Mutations at the interface of a nanobody with a Nocardioides VapC toxin

The starting design is a 112-residue nanobody (VHH) that sits with all three CDR loops against its target, a VapC family toxin from a type II toxin-antitoxin system of Nocardioides sp. All structures and outcomes described here are computed predictions, plausible but untested by experiment.

Target sequence: MIHVDTHVLVWLYEGKPERLGDGARDLLDSEQLTASPMAALELTWLKESGRINPEPTEILAWLTRELGLTVDATPFAAVAAEAATETFAFTRDPFDRLIAANARAAGVRLLTKDRRLRNQLDFAIWPD

Starting design: EVQLVESGGGLVQAGGSLRLSCVASGISIAGGKMAWYRQPPGNERDWVATIGIGDTDYADSVKGRFTVSRDNAKNTLYLQMNSLEPEDTATYYCWDDFSEIWGQGTLVTVSS

Residues are numbered sequentially along each chain, without an antibody scheme, and belong to the binder unless assigned to the target. In CDR1, I27 and S28 meet target R51, S28 also engages target S49, the G31 backbone hydrogen-bonds to target W45, and K33 forms salt bridges with target D96 and D114. In CDR2, I53 rests against target W45, P94 and F95, while D55 engages target T91, R92 and R116. In CDR3, D96 pairs with target R51, D97 hydrogen-bonds to target H7, F98 lies among target T6, H7, V10, L46 and I52, and E100 pairs with target R19. Each design is made from and compared with the working design, the best so far.

1. Following A30D/I53H/F98L, the complex is predicted to be more stable. H53 keeps contact with target W45 and F95 and adds hydrogen bonds to target E42 and D93, which an isoleucine side chain cannot make. L98 lies against target V10 and R51, its backbone bonded to target W11, while D30 only grazes the target. The pose shifts, bringing framework Y37 to target R115 and R116 and parting S28 from target S49. The gain cannot be assigned to any one mutation, and all three are carried forward.

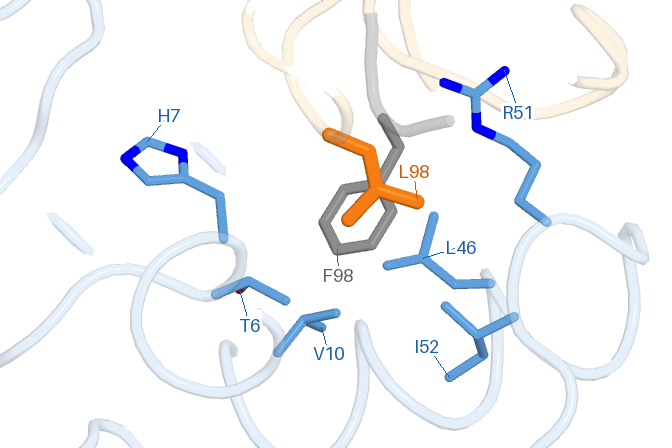
F98L beside target V10, L46, R51 and I52, with the old side chain in gray, the new one in orange and target residues in blue. These views use one predicted model apiece and draw its polar contacts as dashes; some don't hold up in repeat predictions, and the text doesn't count them.

2. Variant S99D is modelled as a binder about equivalent to the working design. This CDR3 position trades a backbone hydrogen bond to target R19 for salt bridges with target R19 and R51, while I27 loses its contact with target R51. The gains and losses may cancel, and serine stays.

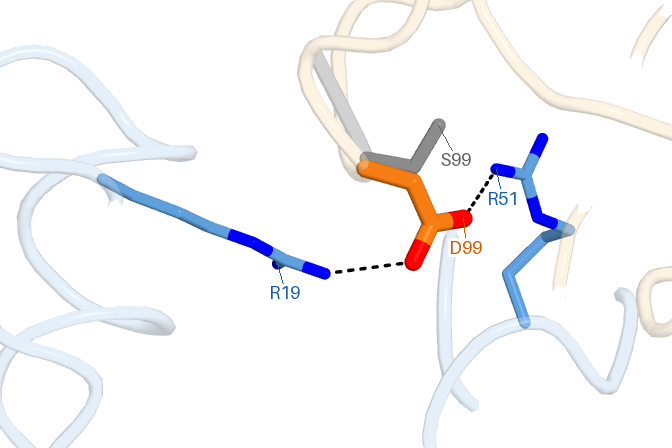
S99D with target R19 and R51.

3. Computationally, the binder carrying D96G binds far less favorably than the working design. Glycine removes the salt bridge from this CDR3 position to target R51 and makes no steady contact of its own. D97 takes up that arginine but is apparently a poor substitute, and glycine may also loosen the loop. Aspartate is retained.

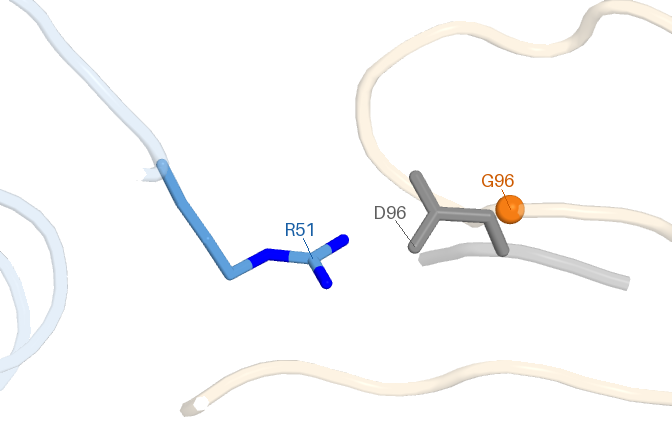
Binder mutation D96G with target R51.

4. If L98I is introduced, the working design is expected to remain the better binder by a wide margin. Isoleucine keeps target V10 but leaves target R51 for target H7 and L46. Farther away, Y37 and T50 lose contacts with target R116. Branching closer to the backbone may seat CDR3 differently and disturb the rest of the interface. Leucine stays.

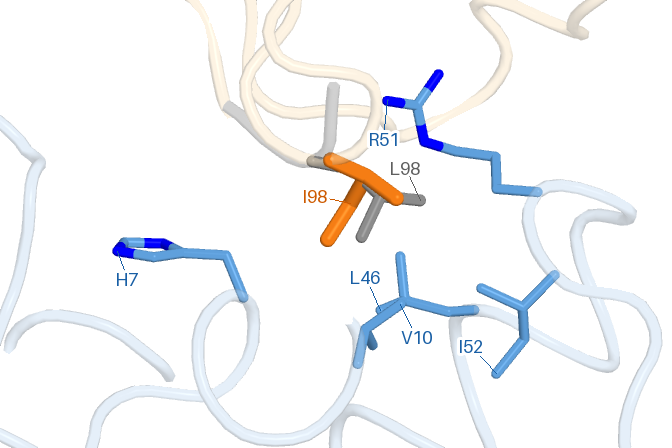
L98I among target H7, V10, L46, R51 and I52.

5. In the presence of E100D, predicted binding is enhanced. In the current pose, both acids lie against target W11 and K113, but only aspartate forms a salt bridge with the lysine. Its shorter side chain probably places the same charge more suitably. E100D joins the working design.

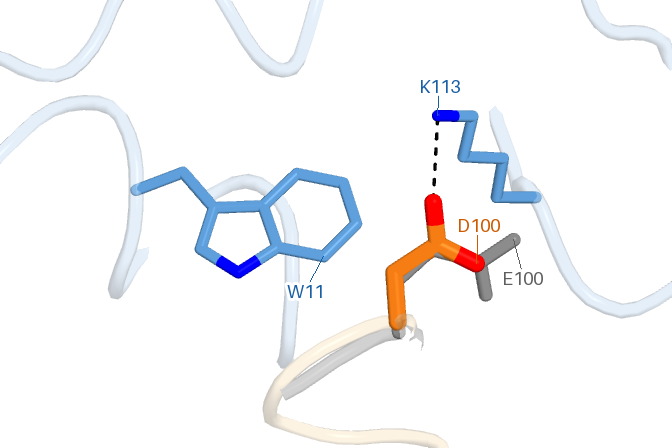
E100D with target W11 and K113.

6. Following H53F, the modelled complex is less stable. Phenylalanine preserves the contacts with target W45 and F95, but lacks the ring nitrogens that hydrogen-bond to target E42 and D93. This partly aromatic, partly acidic site seems to favor a polar ring, and histidine is kept.

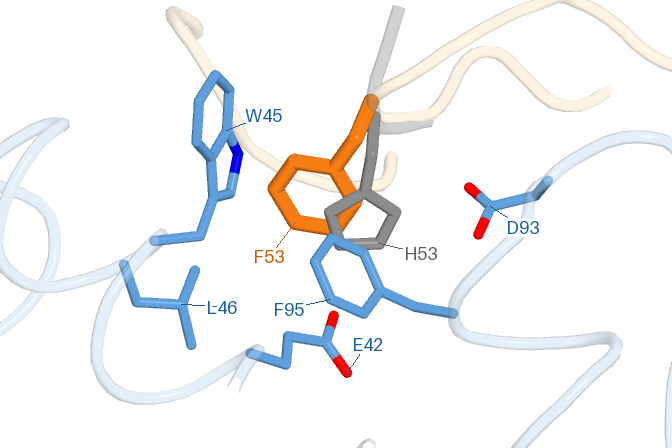
H53F with target E42, W45, D93 and F95.

7. Variant G32P is predicted to be a weaker binder. Glycine at this CDR1 position only brushes target R51. Proline adds contact with target L46, but the neighboring G31 loses its backbone hydrogen bond to target W45. The loop may need a conformation that glycine adopts most easily. The mutation is dropped.

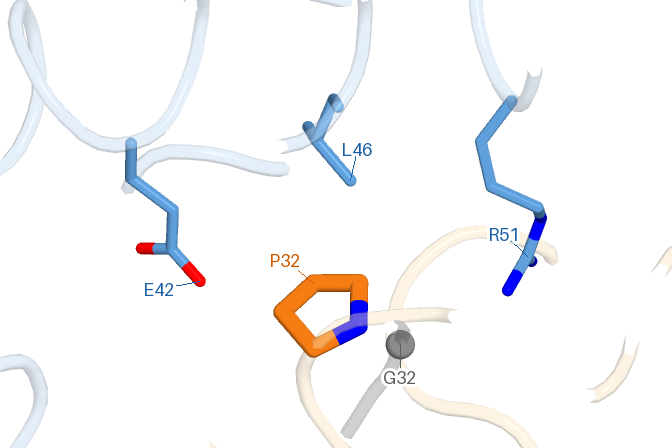
G32P with target E42, L46 and R51.

8. Computationally, the binder carrying G32D/H53V/W95N compares very unfavorably with the working design. D32 gains a salt bridge with target R51, yet the bond from G31 to target W45 is again lost. V53 touches target W45 and F95 without bonding to the nearby acids, and N95 in CDR3 gives up the contact tryptophan makes with target D114. Any of these losses could contribute, and none of the mutations is kept.

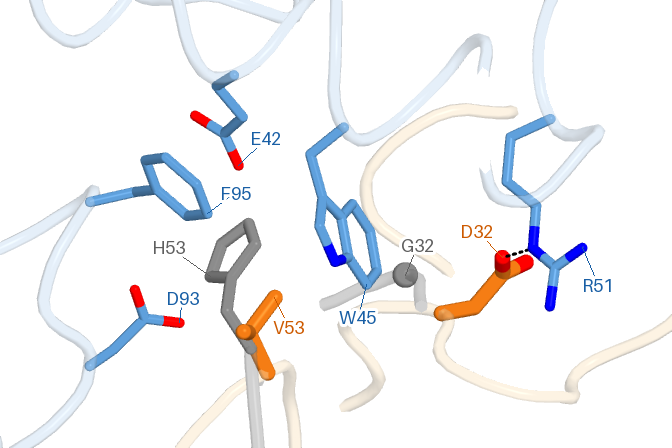
H53V and G32D with target E42, W45, R51, D93 and F95.

9. If T50P is made, the working design is expected to be the better binder. Either residue at this CDR2 position touches target R116, but with proline the hydrogen bonds from Y37 to the target R116 backbone and from H53 to target D93 disappear. Proline, rigid and lacking an amide hydrogen, may distort the strand leading into the loop. Threonine stays.

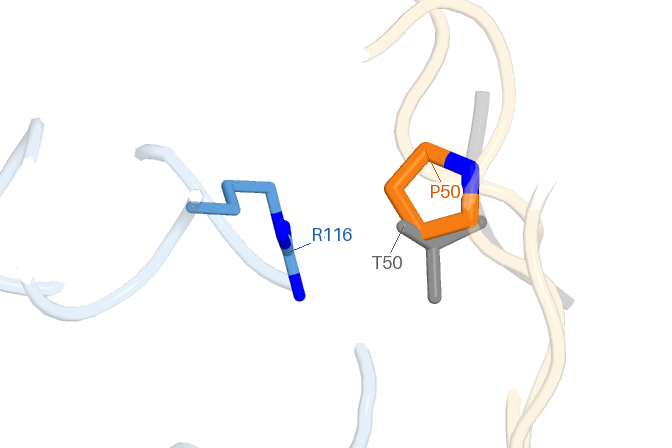
T50P with target R116.

10. In the presence of D57W, computed binding is greatly diminished. The CDR2 aspartate hydrogen-bonds to target T91 and the target R92 backbone, and forms a salt bridge with target R116. Tryptophan loses this network and merely skims target R116, suggesting that bulk cannot replace a compact acid against this basic patch. D57 is retained.

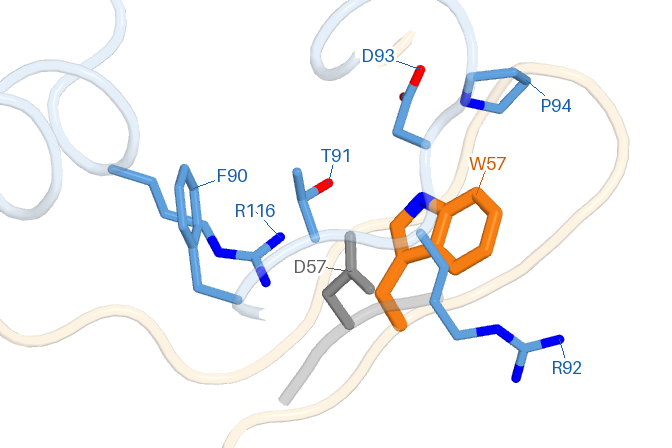
D57W with target T91, R92, D93 and R116.

11. Following G31T, the complex is predicted to be less stable. Threonine adds contact with target W45 and hydrogen bonds to target S49 and R51. However, the backbone bonds from position 31 to target W45 and from S28 to target R51 are lost. The original CDR1 arrangement seems worth more than the new contacts, and glycine is kept.

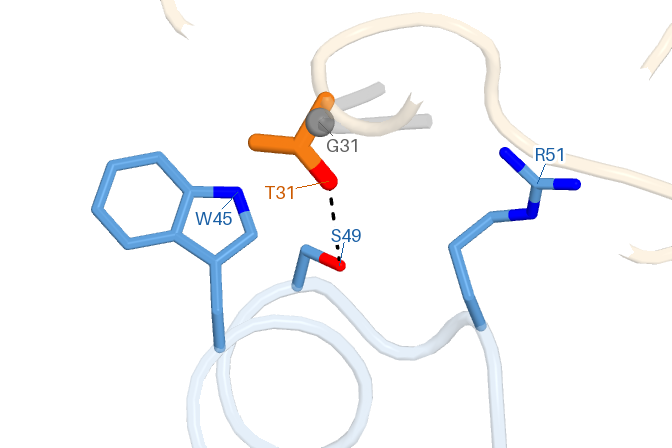
G31T with target W45, S49 and R51.

12. Variant G32R/D55G/D96R is modelled as a severely compromised binder. It cannot be placed reliably on the target, so its contacts cannot explain the result. The mutations remove the acids paired with target R92 and R51 and put arginines at positions that face target R51, making charge repulsion a plausible cause. All are discarded.

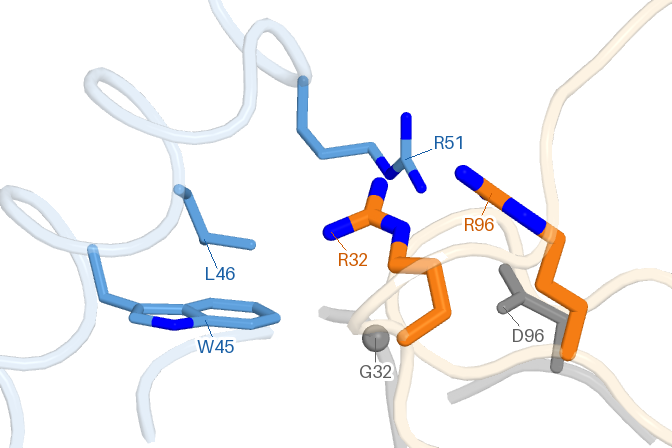
Binder mutations G32R and D96R with target W45, L46 and R51.

13. Computationally, the binder carrying D55M binds more favorably than the working design. Methionine gives up the salt bridge from this CDR2 position to target R92 and lies along target R92 and D93, while H53 loses a backbone hydrogen bond to target D93. A long, neutral side chain may cover this loop better and avoid holding a negative charge near the target aspartate. D55M is carried forward.

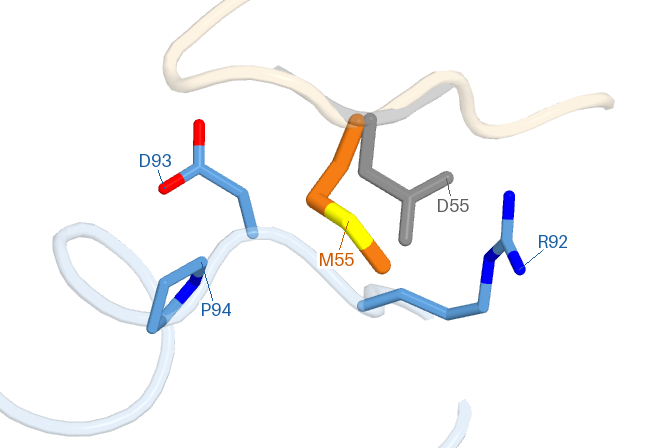
D55M with target R92, D93 and P94.

14. If G32L is adopted, binding is expected to fall below that of the working design. Leucine makes fuller contact with target R51, but G31 loses its bond to target W45, as in the designs with proline or aspartate here. H53 also fits less closely against target E42, and D57 against target R92. A side chain here probably displaces the loop, so glycine stays.

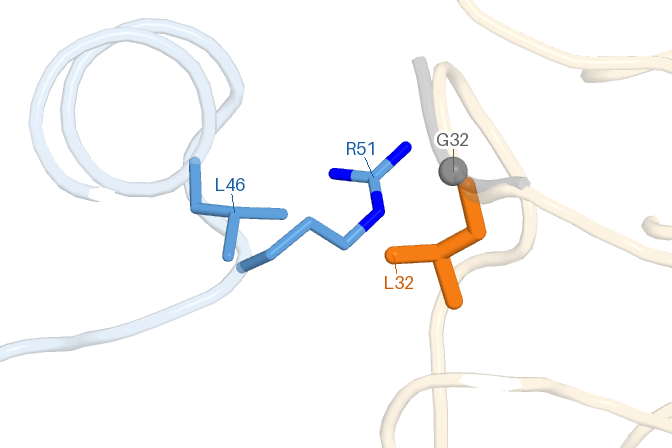
G32L with target L46 and R51.

15. In the presence of K33Y/T50D/D96W, predicted binding is sharply diminished. No dependable pose emerges, leaving only the old contacts as a guide. The mutations remove the charges that pair K33 with target D96 and D114 and binder D96 with target R51, and alter a contact with target R116. The lost salt bridges are likely contributors, although the effects cannot be separated. The working design is unchanged.

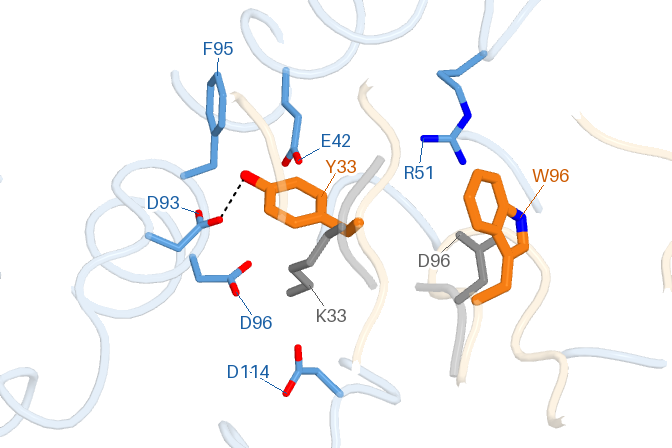
Binder mutations K33Y and D96W with target E42, R51, D96 and D114.

16. Following G52V/D97S/L98F, the modelled complex is far less stable. V52 in CDR2 presses on target D93, which glycine only grazes, and S97 loses the hydrogen bond to target H7. F98 reaches target L46 and I52 but leaves target R51, while Y37 and T50 lose contacts with target R116. This resembles L98I, though position 98 cannot be blamed alone. None of the mutations is kept.

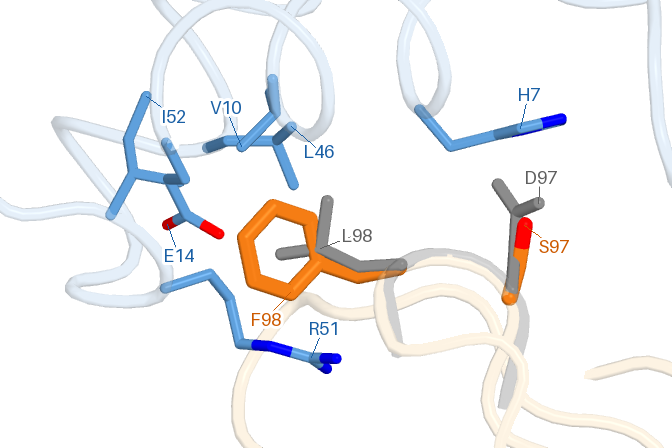
L98F and D97S with target H7, V10, L46, R51 and I52.

17. Variant G52K is predicted to be a poorer binder. Lysine forms salt bridges with target E42, D93 and D96, but H53 loses its hold on target E42 and G31 its bond to target W45. The lysine appears to compete with histidine for the same acidic site, and glycine is retained.

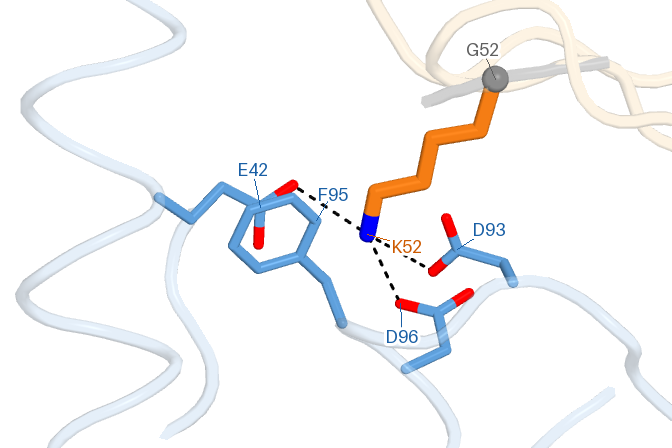
G52K with target E42, D93, F95 and D96.

The best design overall carries A30D/I53H/D55M/F98L/E100D. It is predicted to bind far better than the starting design, and its interface is modelled with confidence.

Final design: EVQLVESGGGLVQAGGSLRLSCVASGISIDGGKMAWYRQPPGNERDWVATIGHGMTDYADSVKGRFTVSRDNAKNTLYLQMNSLEPEDTATYYCWDDLSDIWGQGTLVTVSS

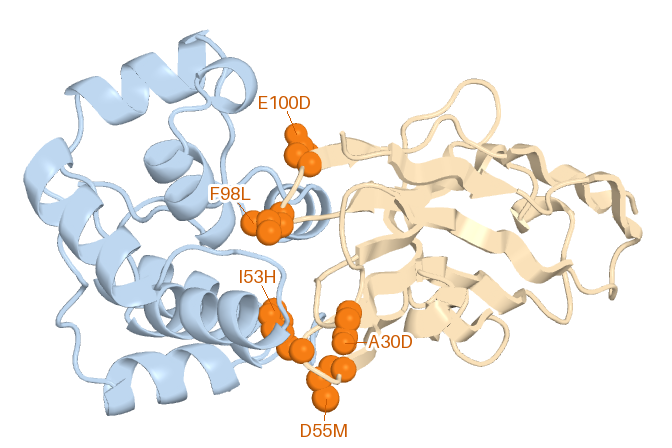
The whole final complex, with the target in pale blue, the binder in pale orange and side chains that differ from the start as orange spheres.

The predictions favor a binder that meets this target's basic residues with short acids: D96 for target R51, D57 for target R92 and R116, and D100 for target K113. K33 supplies the opposite charge for target D96 and D114, although it is never varied alone. Position 53 does best with histidine, whose ring lies against target W45 and F95 while bonding to target E42 and D93. Position 98 favors leucine against target V10 and R51, and position 55 favors methionine over aspartate along target R92 and D93. Y37, W47, T50, W95 and W102 complete the interface along target D114 to R116.

The predictions disfavor replacing the glycines at 31, 32 and 52, placing proline at 50 or isoleucine at 98, and removing the acids at 57 and 96. Added contacts, even salt bridges, bring no predicted benefit in designs that lose the backbone bond from G31 to target W45 or the side-chain hydrogen bonds of H53.